# Tuning a nanobody against a GNAT family acetyltransferase

The target was a GNAT family acetyltransferase from Bacillota.

Target sequence: MMIREYKPDDCVFLAQLFYDTVHTINAKDYTKEQLDVWATGTVDLNEWNRTFLDHTTLVAVDNGVIVGFADLDGKGYLDRLYVHKDYQGKGIATALSNELERRAKEEVVCFKTEASITAKLFFEKIGYTVQAKQIVVRGGVPLTNFKMIKDKDVINRSSITKR

Starting nanobody, numbered sequentially rather than by an antibody scheme: QVQLVESGGGLVQAGGSLRLSCAASESLSDSYLVGWFRQAPGPEREFVATINWRNGVTYYRNSVKGRFTISRDNAKNTVYLQMNNMKPEDTAVYYCAAMDLKLTDDYEKNAYWGQGTQVTVSS

Backbone model:
């Protein structure tokens, strides 16, 4: 398994991966109606490509298969993190998250995300804490997620503060 | 091994419609993403539309969204591209592709490609 930077040709395959993962993996925690408004099957590939190019976006590849992707904006917001439905539990999400954090701009002092019910325990395991439970309405359908935050380690904070 | 044959290309006036067909020589597995790419003068093929063979999920290039519709007939192993409200910038050779979702890192090398069909939109 290797991690590389996103390229525009990946976009359609990331959309496929996203759709399949939401409708299989997240199905244990969300109703079909909720899944349908979350992953509609008609994402705007132009908008996705634009945001992927604006963000630090990484793709995990295993034996010629795109098995995951994640993107982090310039302010430390983890926008997307998805792992291929057939490659769960293999450390891919951890590897993507760690590499994004390593590449984050020096001025970023904390990471933020809005985690699904399904992903909450994963984010807690890698050092995020829940700040708020919230309901986000998409197409008139309420979905529960969690605002979560992860502070950089104390050594990084001390270094930034002393400089 | 899989042969893809495109048909339905031709000359159409701006604002007109054409319907492309792509027939596969054998049944495609559920692991395939099937679609259309096009090449105007220049070295690169560009994405137009795809349909997932298993679940029917479709994606479109933004410039064709709302004008083009991709569909499939699994019994005939055929994918269709209905092109409406055509514009001169849609002029290109249109290629059908069957892309294995188990080999996505270099899809252009690993996909099956048709021979192409010319579409010309006159103003």
């Amino acid at each position: 398994m290797m991690i590389r930077e996103y390229k525009p040709d990946d976009c359609v395959f990331l959309a496929q991966l996203f759709y399949d993962t939401v409708h299989t993996i997240n199905a244990k925690d969300y109703t079909k109606e909720q899944l349908d408004v979350w992953a509609t099957g008609t994402v705007d590939l132009n908008e996705w490509n634009r945001t992927f190019l604006d963000h630090t976006t990484l793709v995990a590849v295993d034996n010629g298969v795109i098995v995951g992707f994640a993107d982090l904006d310039g302010k430390g917001y983890l926008d997307r993190l998805y792992v291929h439905k057939d490659y769960q539990g293999k450390g891919i999400a951890t590897a993507l998250s760690n590499e994004l954090e390593r590449r984050a701009k020096e001025e970023v002092v904390c990471f933020k995300t809005e985690a699904s019910i399904t992903a909450k325990l994963f984010f807690e395991k890698i050092g995020y804490t829940v700040q708020a439970k919230q309901i986000v309405v998409r197409g008139g359908v309420p979905l529960t997620n969690f605002k979560m935050i992860k502070d950089k380690d104390v050594i990084n904070r001390s270094s930034i503060t002393k400089r | 091994q899989v042969q893809l044959v495109e048909s339905g290309g031709g000359l159409v006036q701006a604002g007109g419609s054409l319907r492309l067909s792509c027939a596969a020589s054998e049944s495609l597995s559920d692991s395939y993403l099937v679609g259309w790419f096009r090449q105007a003068p220049g070295p690169e093929r560009e994405f137009v539309a795809t349909i997932n063979w298993r679940n029917g999920v479709t994606y479109y290039r933004n410039s064709v969204k709302g004008r083009f519709t991709i569909s499939r007939d699994n019994a005939k192993n055929t994918v269709y591209l209905q092109m409406n409200n055509m514009k001169p910038e849609d002029t290109a050779v249109y290629y059908c592709a069957a892309m294995d979702l188990k080999l996505t890192d270099d899809y252009e090398k690993n996909a099956y490609w048709g021979q192409g069909t010319q579409v010309t939109v006159s103003s």

Every structure, and every verdict on whether a mutation strengthened, weakened or preserved binding, was computed rather than measured.

## Step 1: T104N

The binder's T104, in CDR3, rested against target F13 and I66 and hydrogen-bonded to the backbone at G64 and I66. After T104N, the binder was predicted to hold the target far more tightly. This variant became the template, the best design so far and the base for further mutations.

Asparagine kept the same contacts, while binder L103 gained one with target G64. The loop may have settled more snugly, though the contacts hardly explain so large a gain.

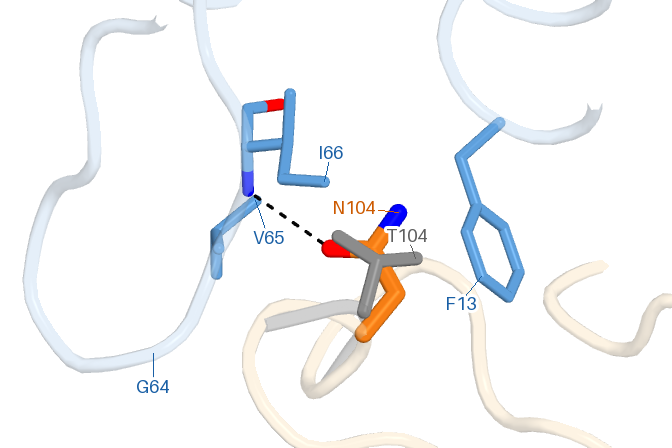
T104N, with the old side chain in gray, the new one in orange, and target F13, G64, V65 and I66 in blue. Here and below, any dashes link polar atoms that lie close in one sampled model; the discussion ignores those that don't recur across predictions.

## Step 2: V57A, L101M and D105A

Binder V57 touched target Y19 and G41, binder L101 met target F13, and binder D105 formed a salt bridge with target R4. The triple variant's predicted grip was far looser than before, and the template stood.

No reliable bound structure emerged. Alanine cannot form the salt bridge, a plausible cost, but any of the mutations could have contributed.

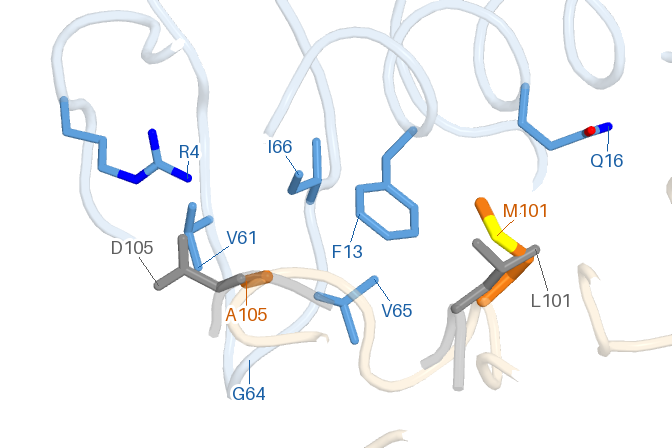
D105A and L101M near target R4, F13, Q16, V61 and G64.

## Step 3: L33M

In CDR1, the binder's L33 lay against target V12, F13 and Q16. With L33M, the target was expected to be held about equally tightly, so the template kept its leucine.

Methionine still reached target F13 and Q16 but not V12, and binder Y59 lost touch with target G41 and T42. Either hydrophobic side chain apparently suited this face of the helix.

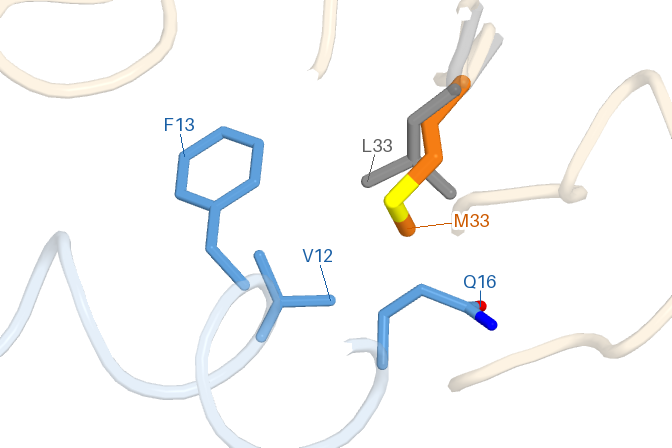
L33M beside target V12, F13 and Q16.

## Step 4: V57Y

The binder's V57, in CDR2, sat against target Y19 and G41. Grafting V57Y onto the template greatly loosened its modelled grip, and the mutation was dropped.

Tyrosine touched target Y19 but not G41, and binder Y59 came away from target V12. The larger ring probably fitted poorly and disturbed its neighbour.

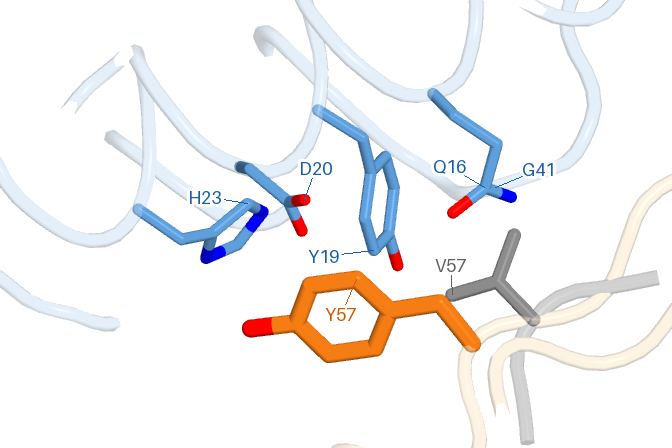
V57Y among target Q16, Y19, D20, H23 and G41.

## Step 5: D105G

Besides pairing with target R4, the binder's D105 touched target V61 and G64 and shared a backbone hydrogen bond with the latter. The D105G variant was predicted to associate far less readily than the template and was set aside.

It could not be placed on the target with confidence. Glycine removes the charge and frees the backbone, and either effect might have unsettled CDR3.

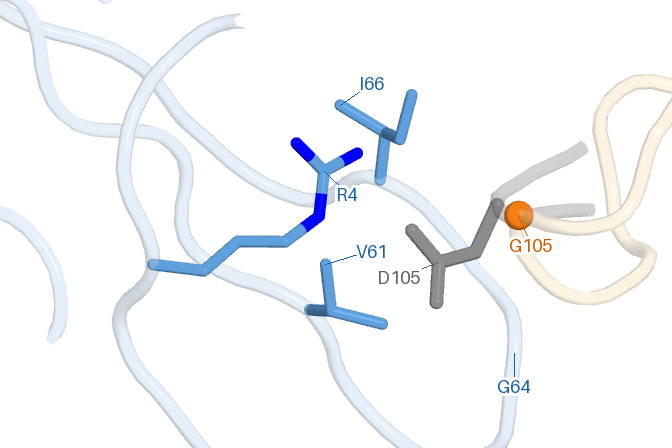
D105G laid onto the earlier design's pose, with target R4, V61, G64 and I66.

## Step 6: L103V

The binder's L103, in CDR3, leaned on target G64. After L103V, the binder was computed to hold on more loosely than the template, so leucine stayed.

Valine only grazed that glycine. Its branch point lies next to the backbone, which may have suited the shape of this loop less well.

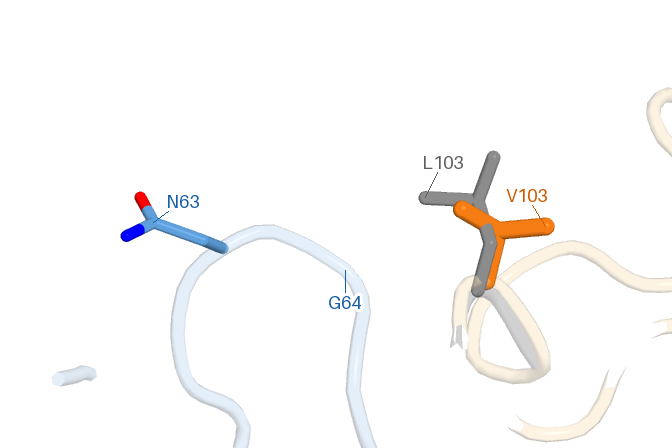
L103V next to target N63 and G64.

## Step 7: L101Y

The binder's L101 was among the CDR3 residues gathered around target F13. The L101Y variant's predicted grip was much looser than before, and it was discarded.

Its position on the target was uncertain. One possibility is that a rigid ring with a polar tip found no room in the cluster around that phenylalanine.

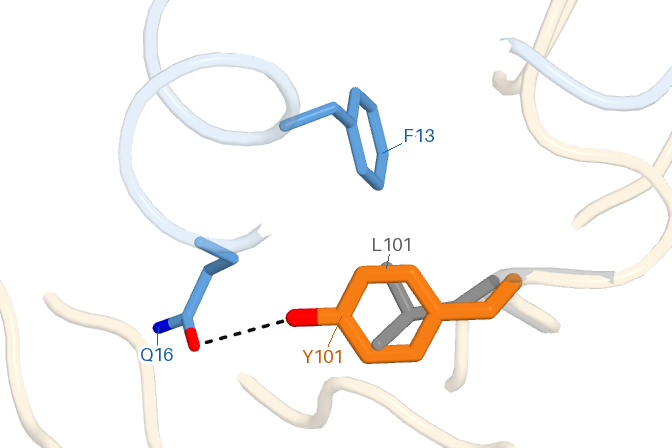
L101Y with target F13 and Q16.

## Step 8: L33M, T58S and L103K

Binder L33 contacted target V12, F13 and Q16, binder T58 in CDR2 brushed target G41, and binder L103 rested on target G64. With all three mutations, the target was expected to be held more tightly, and this variant became the template.

M33 kept target F13 and Q16, while S58 and K103 only skimmed target G41 and G64, respectively. Binder Y59 lost target T42. These contacts do not explain the gain. Since L33M alone had been neutral, the benefit presumably involved one of the other mutations or the combination.

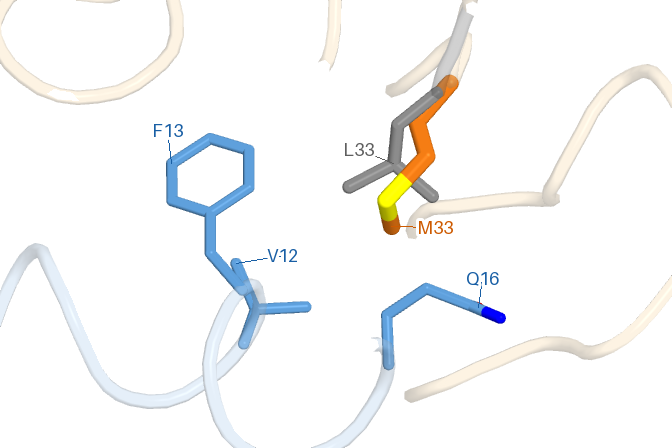
The L33M mutation facing target V12, F13 and Q16.

## Step 9: R54H, V57Y and N104M

Binder R54, in CDR2, formed a salt bridge with target D20. Binder V57 met target Y19 and G41, and binder N104 engaged target F13, G64 and I66. The triple variant was predicted to associate far less readily, leaving the template unchanged.

No dependable complex was obtained. V57Y had already fared badly alone, and replacing arginine with a mostly uncharged histidine may have added to the cost.

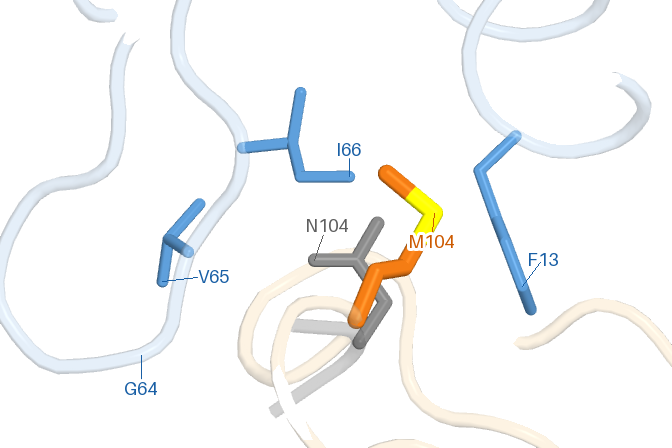
N104M near target F13, G64, V65 and I66.

## Step 10: M33L, N104T and D105A

Binder M33, touching target F13 and Q16, and binder N104, bonded to the target backbone, reverted to their starting residues. Binder D105, the partner of target R4, became alanine. After these mutations, the binder was modelled as holding on far more loosely, and none was kept.

L33 regained target V12, T104 matched asparagine's contacts, and A105 retained the packing and backbone bond but not the salt bridge. Among shifts elsewhere, binder N62 lost a hydrogen bond to target D44. Undoing T104N and removing the charge probably both hurt.

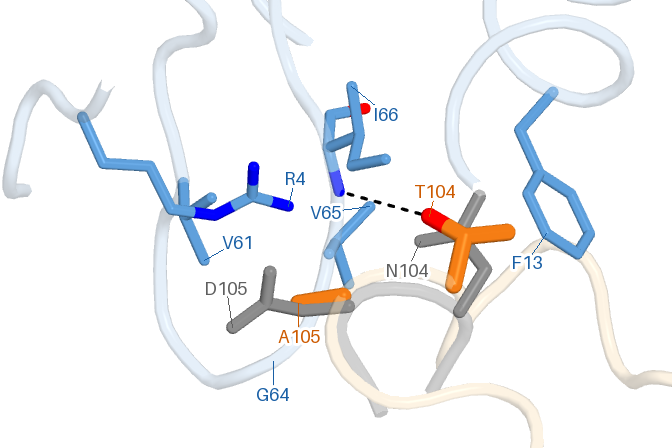
D105A and N104T with target R4, F13, V61, G64 and I66.

## Step 11: Y107N

The binder's Y107, in CDR3, lay against target D9 and F13. The Y107N variant's computed grip was looser than before, so tyrosine remained.

Asparagine touched target F13 but no longer D9, and a backbone hydrogen bond appeared between binder D105 and target K7. That bond seemingly could not make up for the ring's broad surface.

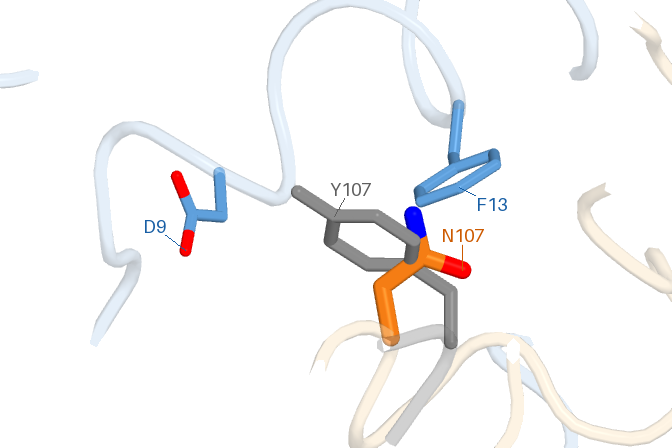
Y107N beside target D9 and F13.

## Step 12: N55F, N104Y and D105W

Binder N55, in CDR2, made glancing contact with target Q16, Y19 and D20, while binder N104 and D105 clasped the target loop around G64. With aromatic residues at all three positions, the target was expected to be held far more weakly. The template stood.

No trustworthy binding geometry was found. Added bulk and the loss of the charge facing target R4 were both plausible causes.

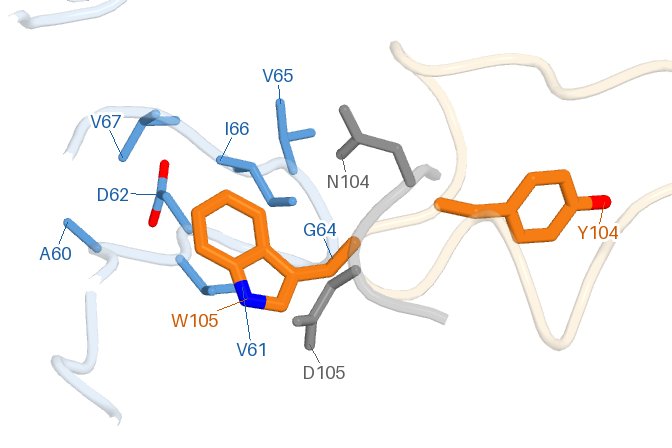
D105W and N104Y laid onto the earlier design's pose, near target V61, D62, G64, V65 and I66.

## Step 13: N104D

The binder's N104 nestled against target F13 and I66 and hydrogen-bonded to the target backbone. Grafting N104D onto the template sharply loosened its predicted grip, and asparagine was retained.

The variant had no well-defined placement. Aspartate has nearly the same shape as asparagine, but its charged side chain cannot donate a hydrogen bond, and burying it beside hydrophobic residues was probably costly.

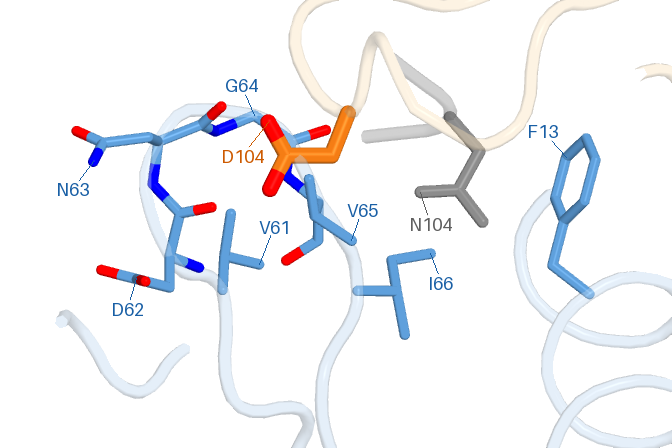
N104D overlaid on the earlier design's pose, with target F13 and V61 through I66.

## Step 14: V57R, L101V and N104S

Binder V57 touched target Y19 and G41, while binder L101 and N104 both met target F13. The triple variant was computed to associate much less readily than the template and was not pursued.

Its contacts could not be assigned reliably. A long, charged residue in CDR2 or shorter side chains around the target's phenylalanine could each have been responsible.

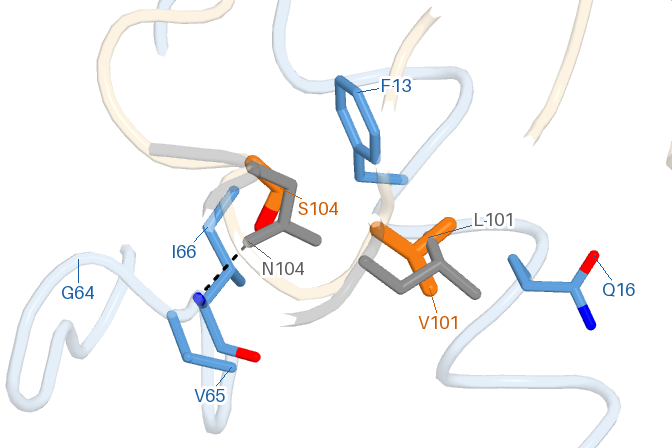
N104S and L101V near target F13, Q16, G64 and I66.

## Step 15: Y59L

The binder's Y59, in CDR2, spanned target V12, A15, G41, V43 and L45 and hydrogen-bonded to the backbone of A15. After Y59L, the binder was predicted to hold on more loosely, so tyrosine stayed.

Leucine reached only target A15, Q16 and G41. Other contacts shifted too: binder N52 lost its hydrogen bond to target Q16, and binder R54 approached target K85, another positive charge. The ring probably bridged the target's helix and neighbouring loop better than leucine could.

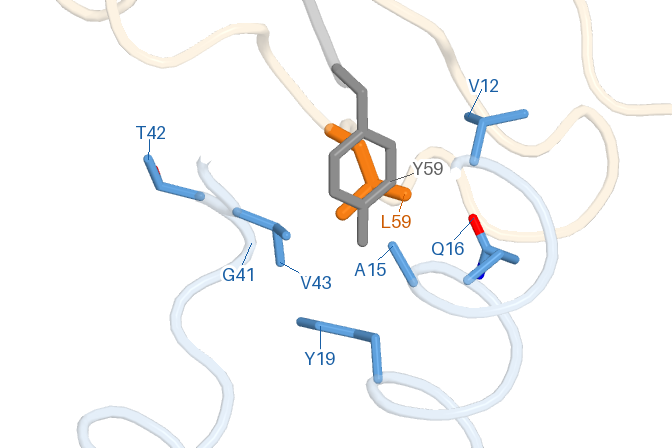
Y59L among target V12, A15, Q16, G41 and V43.

## Step 16: S58R, Y59I and L101I

Binder S58 brushed target G41, binder Y59 lay between the target's A15 helix and G41 loop, and binder L101 touched target F13. This variant's modelled grip was far looser than before, and the template was kept.

R58 still only brushed target G41. I59 met target V12, A15, Q16 and L45 without the hydrogen bond, and I101 left target F13 to graze V65. Binder N55 gained a hydrogen bond to target D20, but binder R54 again neared target K85. Poorer packing likely contributed, though no single mutation could be blamed.

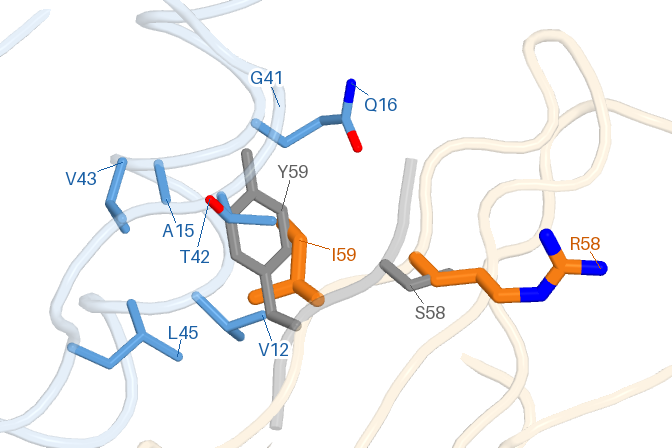
Y59I and S58R with target V12, A15, Q16, G41 and L45.

## Step 17: T50V

The binder's T50, in CDR2, lightly touched target V12. With T50V, the target was expected to be held more tightly, and the variant became the template.

Valine's contact was similarly faint, and binder Y59 lost both target V43 and its hydrogen bond to target A15, so the contacts do not account for the gain. Swapping a hydroxyl for a methyl may have suited the nonpolar surroundings.

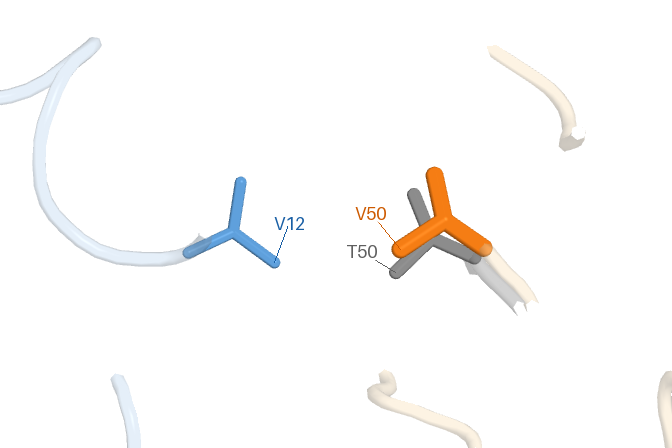
T50V next to target V12.

## The final design

The best design overall came from step 17 and carried L33M, T50V, T58S, L103K and T104N. It was predicted to bind far better than the starting nanobody, with a confidently modelled interface.

Final sequence: QVQLVESGGGLVQAGGSLRLSCAASESLSDSYMVGWFRQAPGPEREFVAVINWRNGVSYYRNSVKGRFTISRDNAKNTVYLQMNNMKPEDTAVYYCAAMDLKKNDDYEKNAYWGQGTQVTVSS

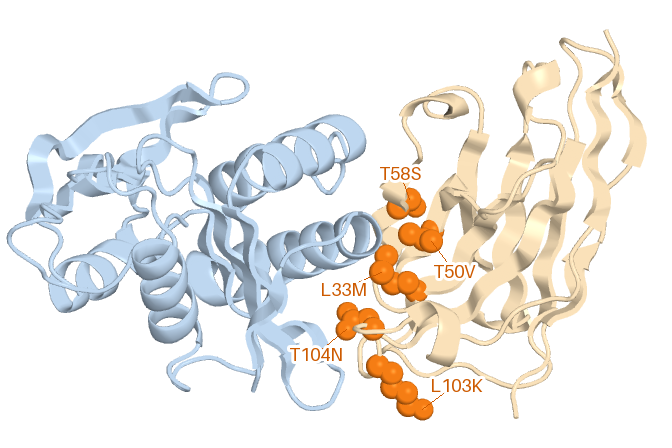
The whole final complex, with the target in pale blue, the binder in pale orange, and side chains that differ from the start as orange spheres.

## What this target wants from a binder

The predictions favored a largely hydrophobic collar around target F13, formed by binder M33, M99, L101 and Y107. Leucine served about as well as methionine at 33, while leucine beat tyrosine at 101 and tyrosine beat asparagine at 107.

Beside that collar, they favored a neutral asparagine at binder 104, bonded to the backbone of target G64 and I66, and an aspartate at binder 105 to pair with target R4.

In CDR2, the preferred binder had compact valines at 50 and 57 and an aromatic Y59 against the target helix. Binder R54 paired with target D20, and framework F47 covered target V12 and L45, though neither was tested alone.

The predictions argued against a negative charge at binder 104, replacing D105, bulky rings at 57 or 101, valine at 103, and trading the rings at 59 or 107 for smaller side chains. The favored changes were mostly conservative or peripheral and left the salt bridges intact.